Scientist: The target is RuvX, a Holliday junction resolvase from an unclassified Mycoplasma: MSRGFSFIKVLTERTRVRYNSDDMRKVGLDIGSKTCGVAVSDIFNLTAQGVANLIYPEKDWLNLVNQIEQVTSEYQFDTFVIGYPRFPSGDKPTNARRIDQILPLLKKRFKKVKFVLMDEHRTTKKAAQIMQQAGLSQQKQKMLKDQIAAQIILDDYLTSSL
The starting binder is a 73-residue minibinder: MSEEEREALKRRLLAMADAEEAMYMAKLRSKYRAMMRRARSPSRRRRIRRKKRRKRAYIESIFRLIRRLVRSM

Predicted starting complex, target first:
């Protein structure tokens, strides 16, 4: 049963890429100090699904870039959508400085990929509301928070890019 | 594989393709309903409807090709 669905999913993606190679998947990233949530859109860019919660040594950007490359290697995608926190005052929070440091390395590794920065503040609030409404335990929320945040970041991009 | 086993496999794969297409059509409806709730002008609503029609036709075309491939197995 699951093998037949895997075949149809692979066939669908190969057919879509052959039919229209200009509208590939998008990847969402929620980059924390020691973790990184990863989400991928479906092949028609309708919805986002969290796929990984990467753990990396703080400030070891090359390690994180390598892990992102590994986990995304099975997808054909053309865009990174990265959560980027902003304060109303325009001050640059610690997360913004982190992203500024890793972004050149990501761009060097992924030369054919477009980079989009999304306001993480709204997305983080949505993630918290979704997890609370789903009744997830505090332990499960902690385990999934970056993955869910990445999913919400990407979903917000997909619905706003009309 | 026997001829009968191959035909049974084809029927199962076609049913799975139908289910997969239905799932994407549900996702399409949900996404575009959310976009319509945010739209404030008739021109934006027309643009959203046009994009939905184009995306629906695209998905239909892809699954038409998939079914053709499965049937030719």
């Amino acid at each position: 049963m699951s093998r037949g669905f895997s075949f149809i999913k692979v066939l669908t993606e190969r057919t879509r890429v052959r039919y229209n190679s200009d509208d590939m998947r998008k990847v969402g990233l929620d980059i924390g100090s020691k973790t990184c949530g990863v989400a991928v859109s479906d092949i028609f860019n309708l919805t986002a699904q969290g796929v990984a919660n990467l753990i990396y040594p703080e400030k070891d950007w090359l390690n994180l870039v390598n892990q992102i490359e590994q986990v995304t290697s099975e997808y054909q995608f053309d865009t990174f959508v990265i959560g980027y926190p902003r304060f109303p005052s325009g001050d640059k929070p610690t997360n913004a400085r982190r992203i500024d440091q890793i972004l050149p390395l990501l761009k060097k590794r992924f030369k054919k990929v477009k980079f989009v920065l999304m306001d993480e503040h709204r997305t983080t609030k949505k993630a918290a509301q979704i997890m609370q409404q789903a009744g997830l335990s505090q332990q499960k929320q902690k385990m999934l928070k970056d993955q869910i945040a990445a999913q919400i970041i990407l979903d917000d991009y997909l619905t706003s890019s009309l | 594989m026997s001829e009968e086993e191959r035909e049974a496999l084809k029927r199962r794969l076609l049913a799975m393709a139908d289910a997969e297409e239905a799932m994407y059509m549900a996702k399409l409806r949900s996404k575009y309903r959310a976009m319509m709730r945010r739209a404030r002008s008739p021109s934006r609503r027309r643009r959203i409807r046009r994009k939905k029609r184009r995306k629906r036709a695209y998905i239909e075309s892809i699954f038409r090709l998939i079914r053709r491939l499965v049937r030719s197995m």
Where do they meet?

Colleague: The modelled site has three parts: a target helix running from about Phe7 to Tyr19, a loop from Asp42 to Thr47, and the chain's end around Thr159 and Leu162. Binder helix 1 lies near the start of that helix, the loop and the chain end. Binder helix 2 covers more of the target helix, and also reaches Phe44. Structures and outcomes here are all model predictions, so real binding could differ from them.

Scientist: The first candidate is Tyr24Phe, on binder helix 1. What happens?

Colleague: The modelled interface deteriorates badly, so the working design stays as it is. Tyr24 packs against target Asp42 and Phe44, while the Phe24 variant gets no reliable placement. Only a hydroxyl is gone, and the listed contacts don't explain so large a loss.

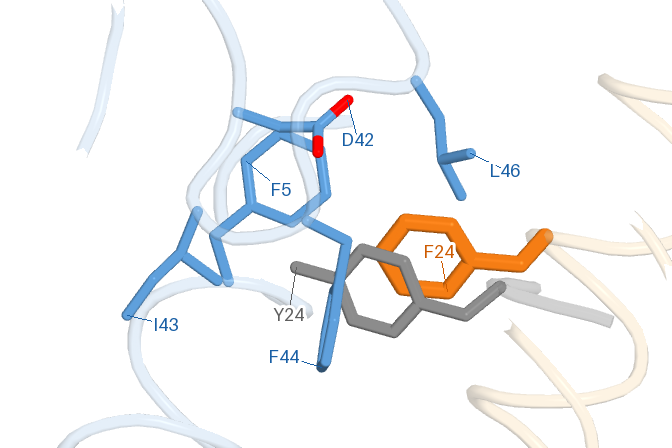
Tyr24Phe near target Asp42, Ile43, Phe44 and Leu46, with the old side chain gray, the new one orange and the target blue. These views use one predicted model apiece and draw its polar contacts as dashes; a bond that most other predictions lack is treated as absent in the text.

Scientist: And Lys31Glu + Lys55Glu + Ile66Leu, spread over both helices?

Colleague: The predicted interface deteriorates, and none of the three is kept. Lys55 had a salt bridge with target Asp23 and a hydrogen bond to the backbone of Phe44. Lys31 only grazed the target, and Ile66 sat on Leu11 and Thr12. The variant's pose can't be trusted, but placing a negative charge at 55, near Asp23, probably hurts.

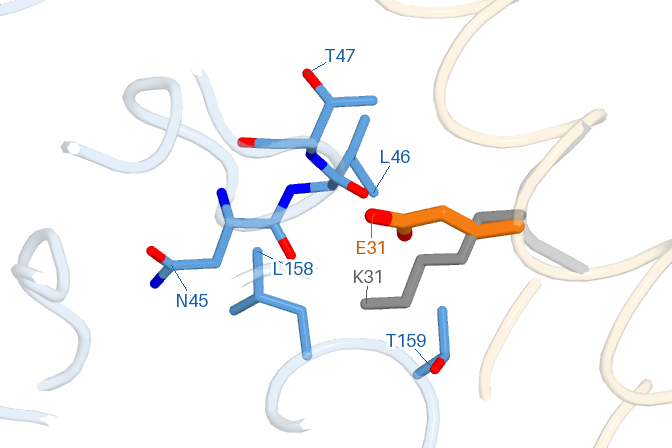
Lys31Glu, laid onto the earlier pose, near target Leu46, Thr47, Leu158 and Thr159.

Scientist: Next is Met16Gln + Ile48Asn + Leu69Ala.

Colleague: That is far worse in the model, and the working design is unchanged. Met16 touched target Gly4 and Phe5, Leu69 covered Leu11, and Ile48 had no lasting contact. With no dependable pose, the loss can't be pinned on one replacement, though alanine's smaller side chain would likely cover less of Leu11.

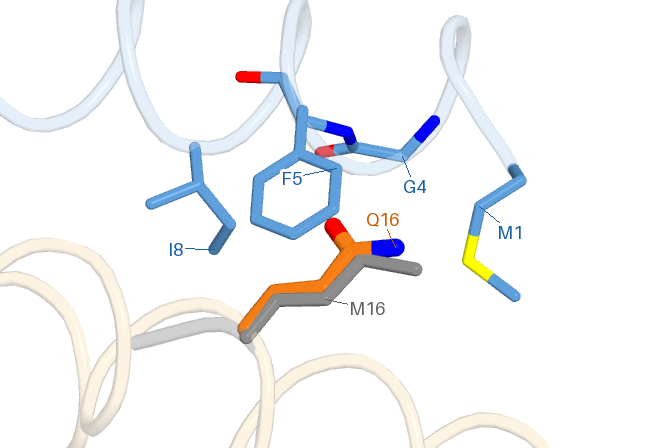
Met16Gln, laid onto the earlier pose, near target Met1, Gly4, Phe5 and Ile8.

Scientist: What does Tyr58Met do, on helix 2?

Colleague: The modelled interface holds level, and the replacement isn't carried forward. Met58 still packs on target Arg16, Tyr19 and Phe44, but no longer on Asn20, and Met16 loses Phe5. Methionine is also large and can pack, which may be why so much survives.

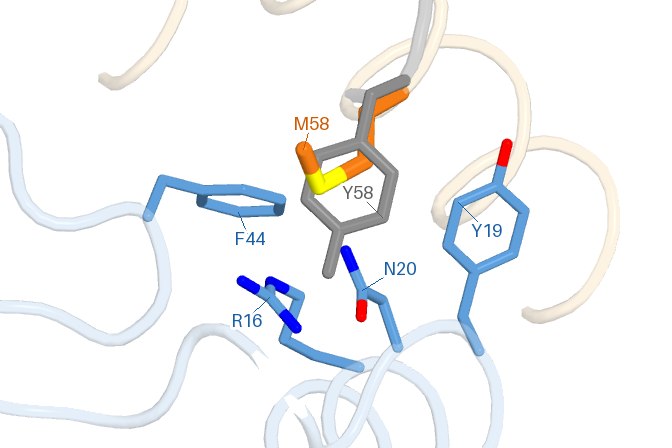
Tyr58Met near target Arg16, Tyr19, Asn20 and Phe44.

Scientist: Then Arg12Gln + Tyr24Leu + Ser61Gly?

Colleague: A large deterioration, so the working design stands. Tyr24 loses its modelled place against Asp42 and Phe44, and Ser61 its contact with target Tyr19; Arg12 had no steady contact to lose. No confident arrangement replaces them. Leucine lacks tyrosine's ring and hydroxyl, a plausible part of the cost, but the three changes aren't separated.

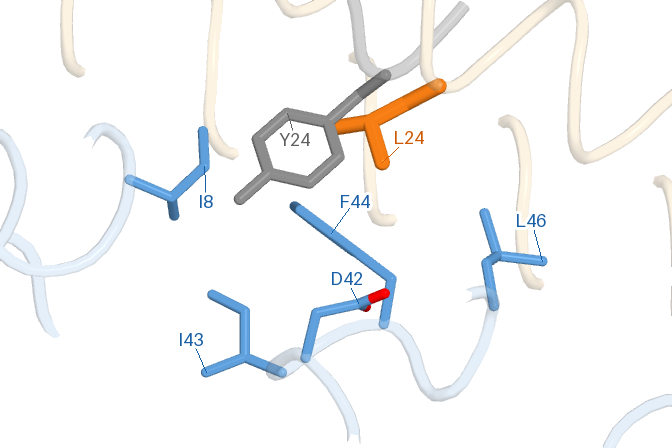
Tyr24Leu near target Ile8, Asp42, Ile43, Phe44 and Leu46.

Scientist: Phe63Met, by itself, on helix 2?

Colleague: The predicted interface deteriorates severely, and Phe63 stays. It packs on target Thr12 and Phe44, whereas the methionine variant has no believable pose. Losing the aromatic ring beside Phe44 is the likely reason.

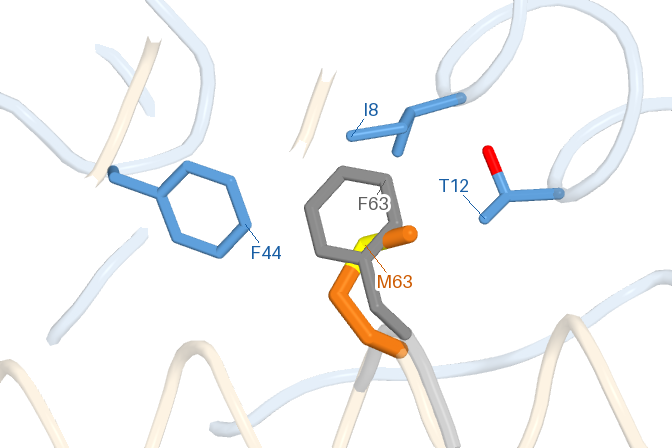
Phe63Met near target Ile8, Thr12 and Phe44.

Scientist: Now Ser61Trp + Ile66Val.

Colleague: The modelled interface improves, and both replacements enter the working design. Trp61 still packs on target Tyr19, as Ser61 did, and Val66 keeps Leu11 and Thr12. Ala17, on helix 1, picks up Ile8. Tryptophan offers Tyr19 more apolar surface than serine, which may help, but the pair was tried only together.

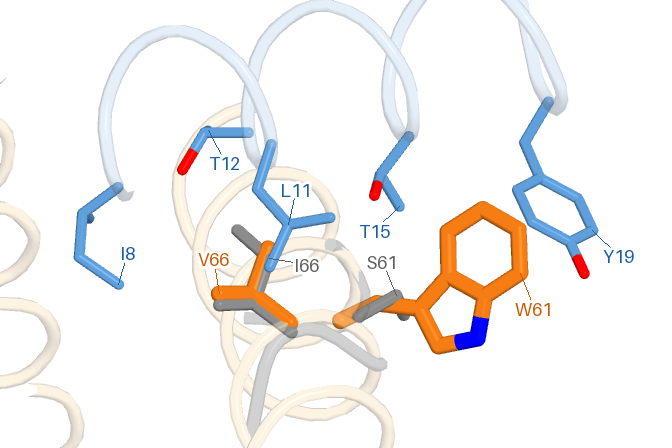
Ile66Val and Ser61Trp near target Ile8, Leu11, Thr12, Thr15 and Tyr19.

Scientist: On that new working design, how does Leu28Arg + Met35Ile + Tyr58Phe fare?

Colleague: Far worse in prediction, and nothing is kept. Leu28 sat on target Leu46, Met35 on Leu162, and Tyr58 on Arg16, Asn20 and Phe44. The variant has no secure pose. Arginine sets a charge against apolar Leu46, a likely problem, though the other two changes may share the blame.

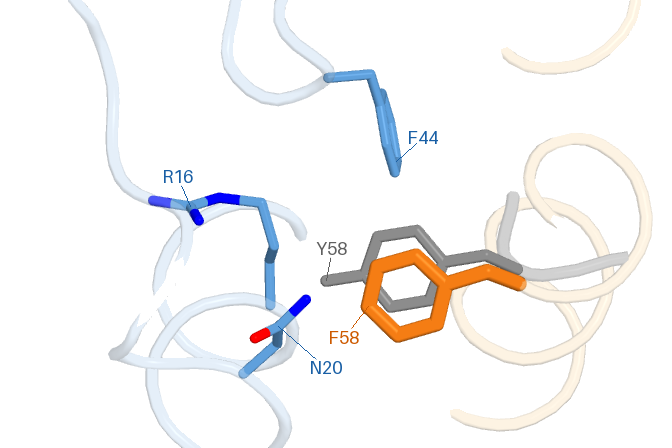
Tyr58Phe, laid onto the earlier pose, near target Arg16, Asn20 and Phe44.

Scientist: And Met16Leu + Glu20Phe + Lys31Leu, all on helix 1?

Colleague: The modelled interface deteriorates sharply, and the working design stays. The binder shifts. Leu16 loses Met1, Gly4 and Phe5, while Phe20 keeps Ile8 but not Phe5 or Lys9. Leu31 still packs on Thr159 and Leu162, but gives up a salt bridge with target Asp155 and hydrogen bonds to Thr159 and the backbone of Leu46. Leucine can't replace lysine's charge, which probably contributes.

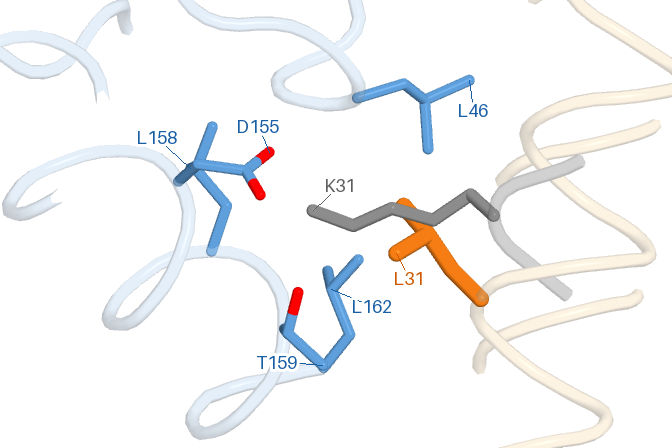
Lys31Leu near target Leu46, Asp155, Leu158, Thr159 and Leu162.

Scientist: Try Tyr24Leu + Trp61Gly + Leu65Glu.

Colleague: Another large predicted loss, with no replacement retained. Tyr24 had Asp42 and Phe44, Trp61 had Tyr19, and Leu65 had Thr15 and Tyr19. None of these can be placed with confidence in the variant. Glycine has no side chain to cover Tyr19, a reasonable partial explanation for a combined result.

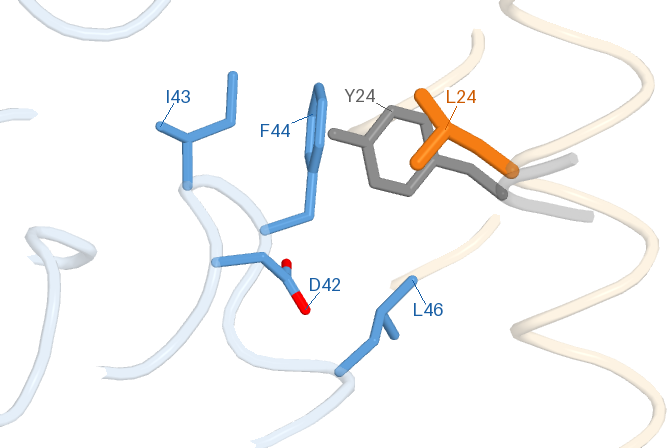
Tyr24Leu near target Asp42, Ile43, Phe44 and Leu46.

Scientist: What about Tyr24Val + Lys27Gln?

Colleague: The modelled interface is much poorer, and the working design is untouched. Tyr24 packs on Asp42 and Phe44, and Lys27 both packs on and hydrogen-bonds to target Thr47. The variant has no credible pose. Valine is smaller than tyrosine and not aromatic, so it may fill the space by Phe44 poorly, but Lys27Gln could matter too.

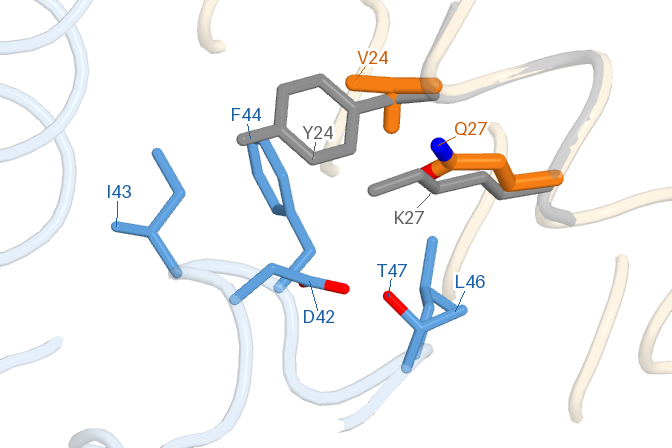
Tyr24Val and Lys27Gln, laid onto the earlier pose, near target Asp42, Ile43, Phe44, Leu46 and Thr47.

Scientist: Ile62Thr, on helix 2?

Colleague: No real change in the modelled interface, so Ile62 remains. Thr62 keeps all three partners: Thr15, Arg16 and Phe44. Lys55 gains a salt bridge with target Asp23, and Tyr58 a hydrogen bond to the backbone of Arg16. The contacts don't explain why these extras bring no net gain.

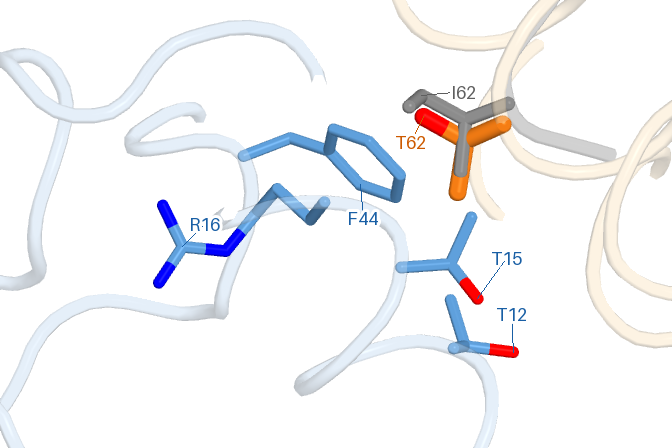
Ile62Thr near target Thr12, Thr15, Arg16 and Phe44.

Scientist: Then Leu69His, near the end of helix 2?

Colleague: The predicted interface improves, and His69 joins the working design. It still packs on target Leu11, and Lys27 now reaches Leu46 as well. Histidine's ring is perhaps large enough to keep covering Leu11, though the contacts account for little of the gain.

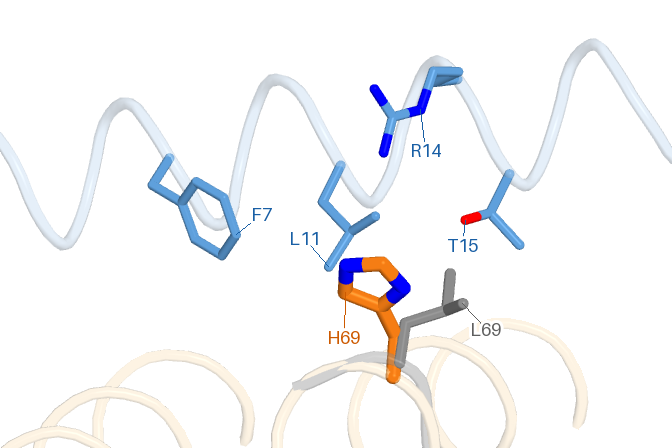
Leu69His near target Phe7, Leu11, Arg14 and Thr15.

Scientist: With His69 in place, what does Lys31Gln + Ile59Trp do?

Colleague: The model gets far worse, and both are dropped. Lys31 packed on target Leu46, Leu158, Thr159 and Leu162, and Ile59 on Phe44. No firm pose remains. Tryptophan is much bulkier than isoleucine and may not fit there, but glutamine also removes lysine's charge, and the two aren't tested apart.

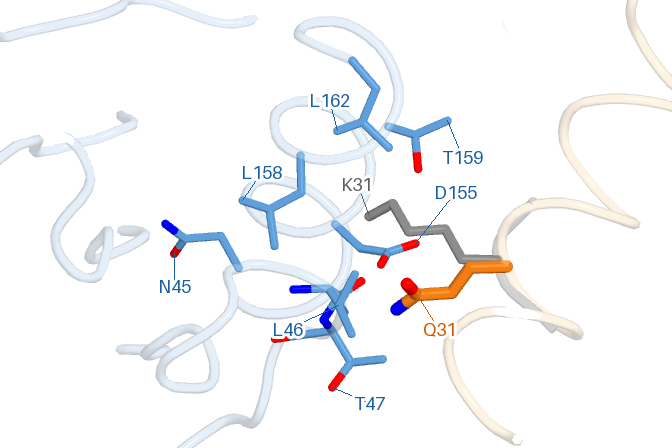
Lys31Gln, laid onto the earlier pose, near target Asn45, Leu46, Thr47, Asp155, Leu158, Thr159 and Leu162.

Scientist: Next, Met16Glu + Met35Leu + Trp61Val.

Colleague: The modelled interface improves, and all three are carried forward. Glu16 trades Gly4 and Phe5 for Ile8, Leu35 keeps Leu162 but not Thr159, and Val61 still covers Tyr19. Arg47 gains a hydrogen bond to the backbone of Leu162, Tyr58 regains Tyr19, and Ile62 meets Arg16. Against that, Leu13 loses Gly4, and Glu20 loses Phe5 and Ile8. These mixed changes don't show which replacement helps.

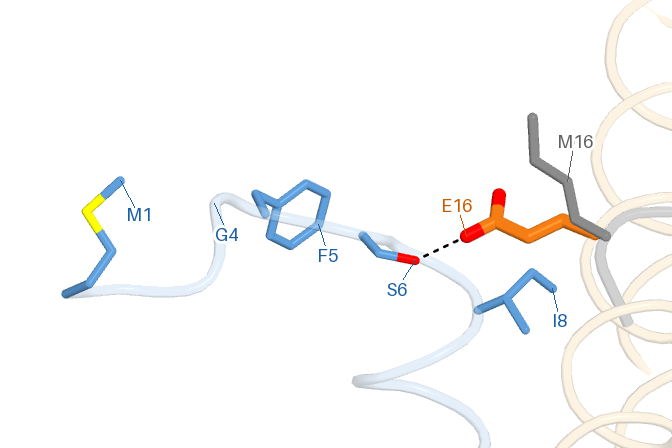
Met16Glu near target Met1, Gly4, Phe5, Ser6 and Ile8.

Scientist: And Lys51Gln + Val66Ile on top of that?

Colleague: The predicted interface deteriorates, so Lys51 and Val66 stay. Ile66 keeps Leu11, Thr12 and Thr15. Gln51 still packs on Leu162 but loses the hydrogen bond to its backbone, and Arg47 loses its own there too. Weaker polar contact at the chain end is the likelier cause, though not an isolated one.

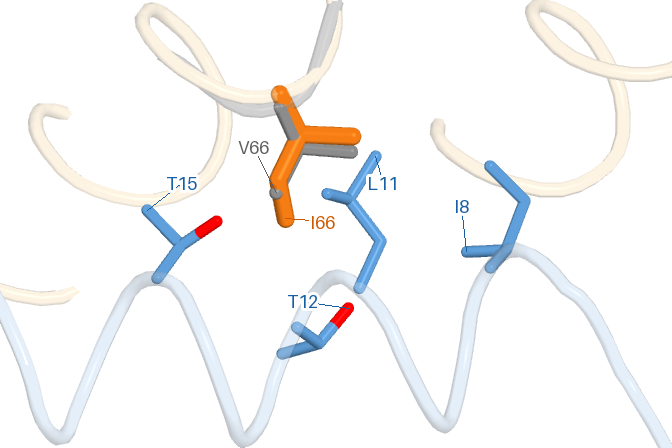
Val66Ile near target Ile8, Leu11, Thr12 and Thr15.

Scientist: How about Glu16Phe + Glu20Pro + Lys55Leu?

Colleague: A steep modelled decline, and the working design is kept. Phe16 swaps Ile8 for Gly4. Pro20 touches Phe5 but loses the salt bridge with target Lys9. Leu55 packs on Phe44 and Leu46 without the hydrogen bond to the Phe44 backbone. Nearby, Tyr24 and Lys31 change partners. Proline tends to disrupt helices, so it is a strong suspect within the trio.

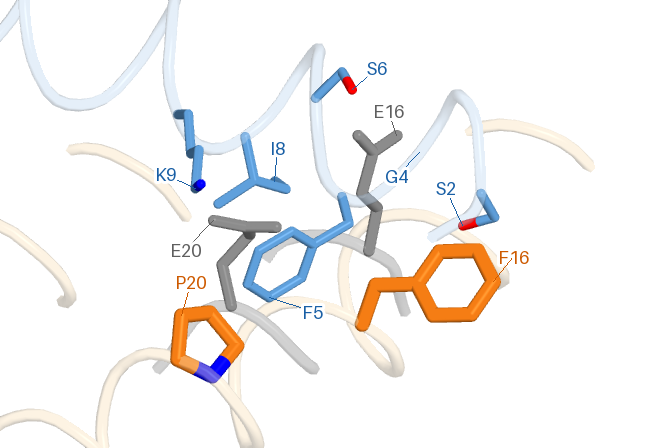
Glu16Phe and Glu20Pro near target Ser2, Gly4, Phe5, Ser6, Ile8 and Lys9.

Scientist: Phe63Met again, now in this changed background?

Colleague: The modelled interface deteriorates again, though less drastically, and Phe63 stays. Met63 only grazes Thr12 and loses Phe44, and Arg47 drops its hydrogen bond to the Leu162 backbone. As before, the missing aromatic ring is the likely cause.

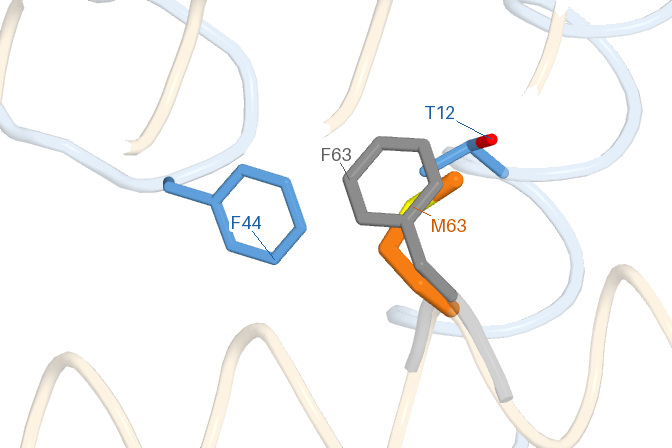
Phe63Met near target Thr12 and Phe44.

Scientist: And Glu16Gln + Lys55Ala?

Colleague: The predicted interface deteriorates, and neither is adopted. Gln16 keeps Ile8 and adds a hydrogen bond to target Ser6. Ala55 has no steady contact, losing Leu46 and the hydrogen bond to the Phe44 backbone. Lys31 also lets go of Leu46. Alanine is too short and apolar to do lysine's job, the probable weak point.

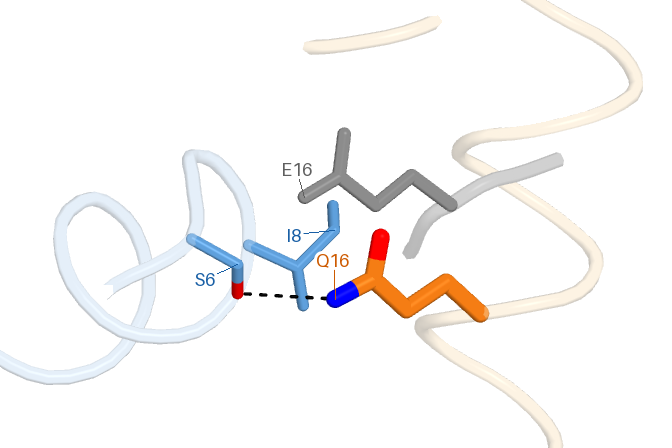
Glu16Gln near target Ser6 and Ile8.

Scientist: So which design is best overall?

Colleague: The one formed by Met16Glu + Met35Leu + Trp61Val, which also carries Val66 and His69. Its modelled interface is far better than the starting one: MSEEEREALKRRLLAEADAEEAMYMAKLRSKYRALMRRARSPSRRRRIRRKKRRKRAYIEVIFRLVRRHVRSM

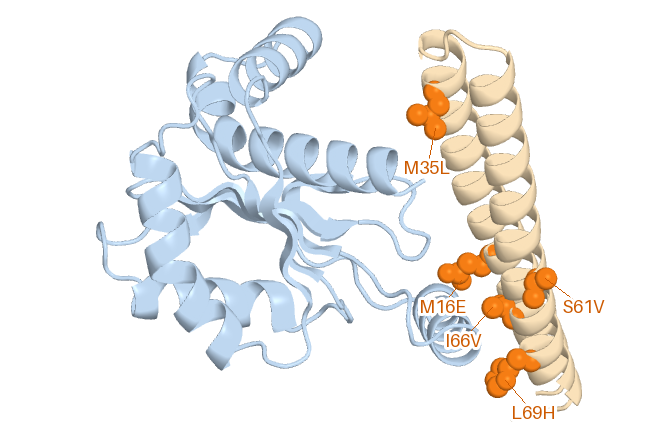
The whole final complex, with the target pale blue, the binder pale orange and side chains that differ from the start as orange spheres.

Scientist: What does this target want from a binder?

Colleague: The predictions favor aromatic side chains around target Phe44. Phe63 is the clearest case, since methionine alone fails there twice. Tyr24 should stay tyrosine: phenylalanine alone is costly, and leucine and valine appear only in losing combinations. Position 58 is more forgiving, as methionine alone holds level, and so is 62, where threonine does.

Along the target helix, modest apolar side chains suit 61 and 66. Valine sits at both in the best design, though it arrived with other changes each time, and glycine at 61 appears only in losing sets. At 69, histidine alone helps.

Near the loop and chain end, the predictions favor lysine at 31, 51 and 55, where every substitute belongs to a losing combination. Glu20 is worth keeping for its salt bridge with Lys9, on similarly shared evidence. Glu16 came in with a winning set, but its own contribution is unproven. What to avoid, then, is trimming the aromatics at 24 and 63, removing those lysines, or putting proline within helix 1.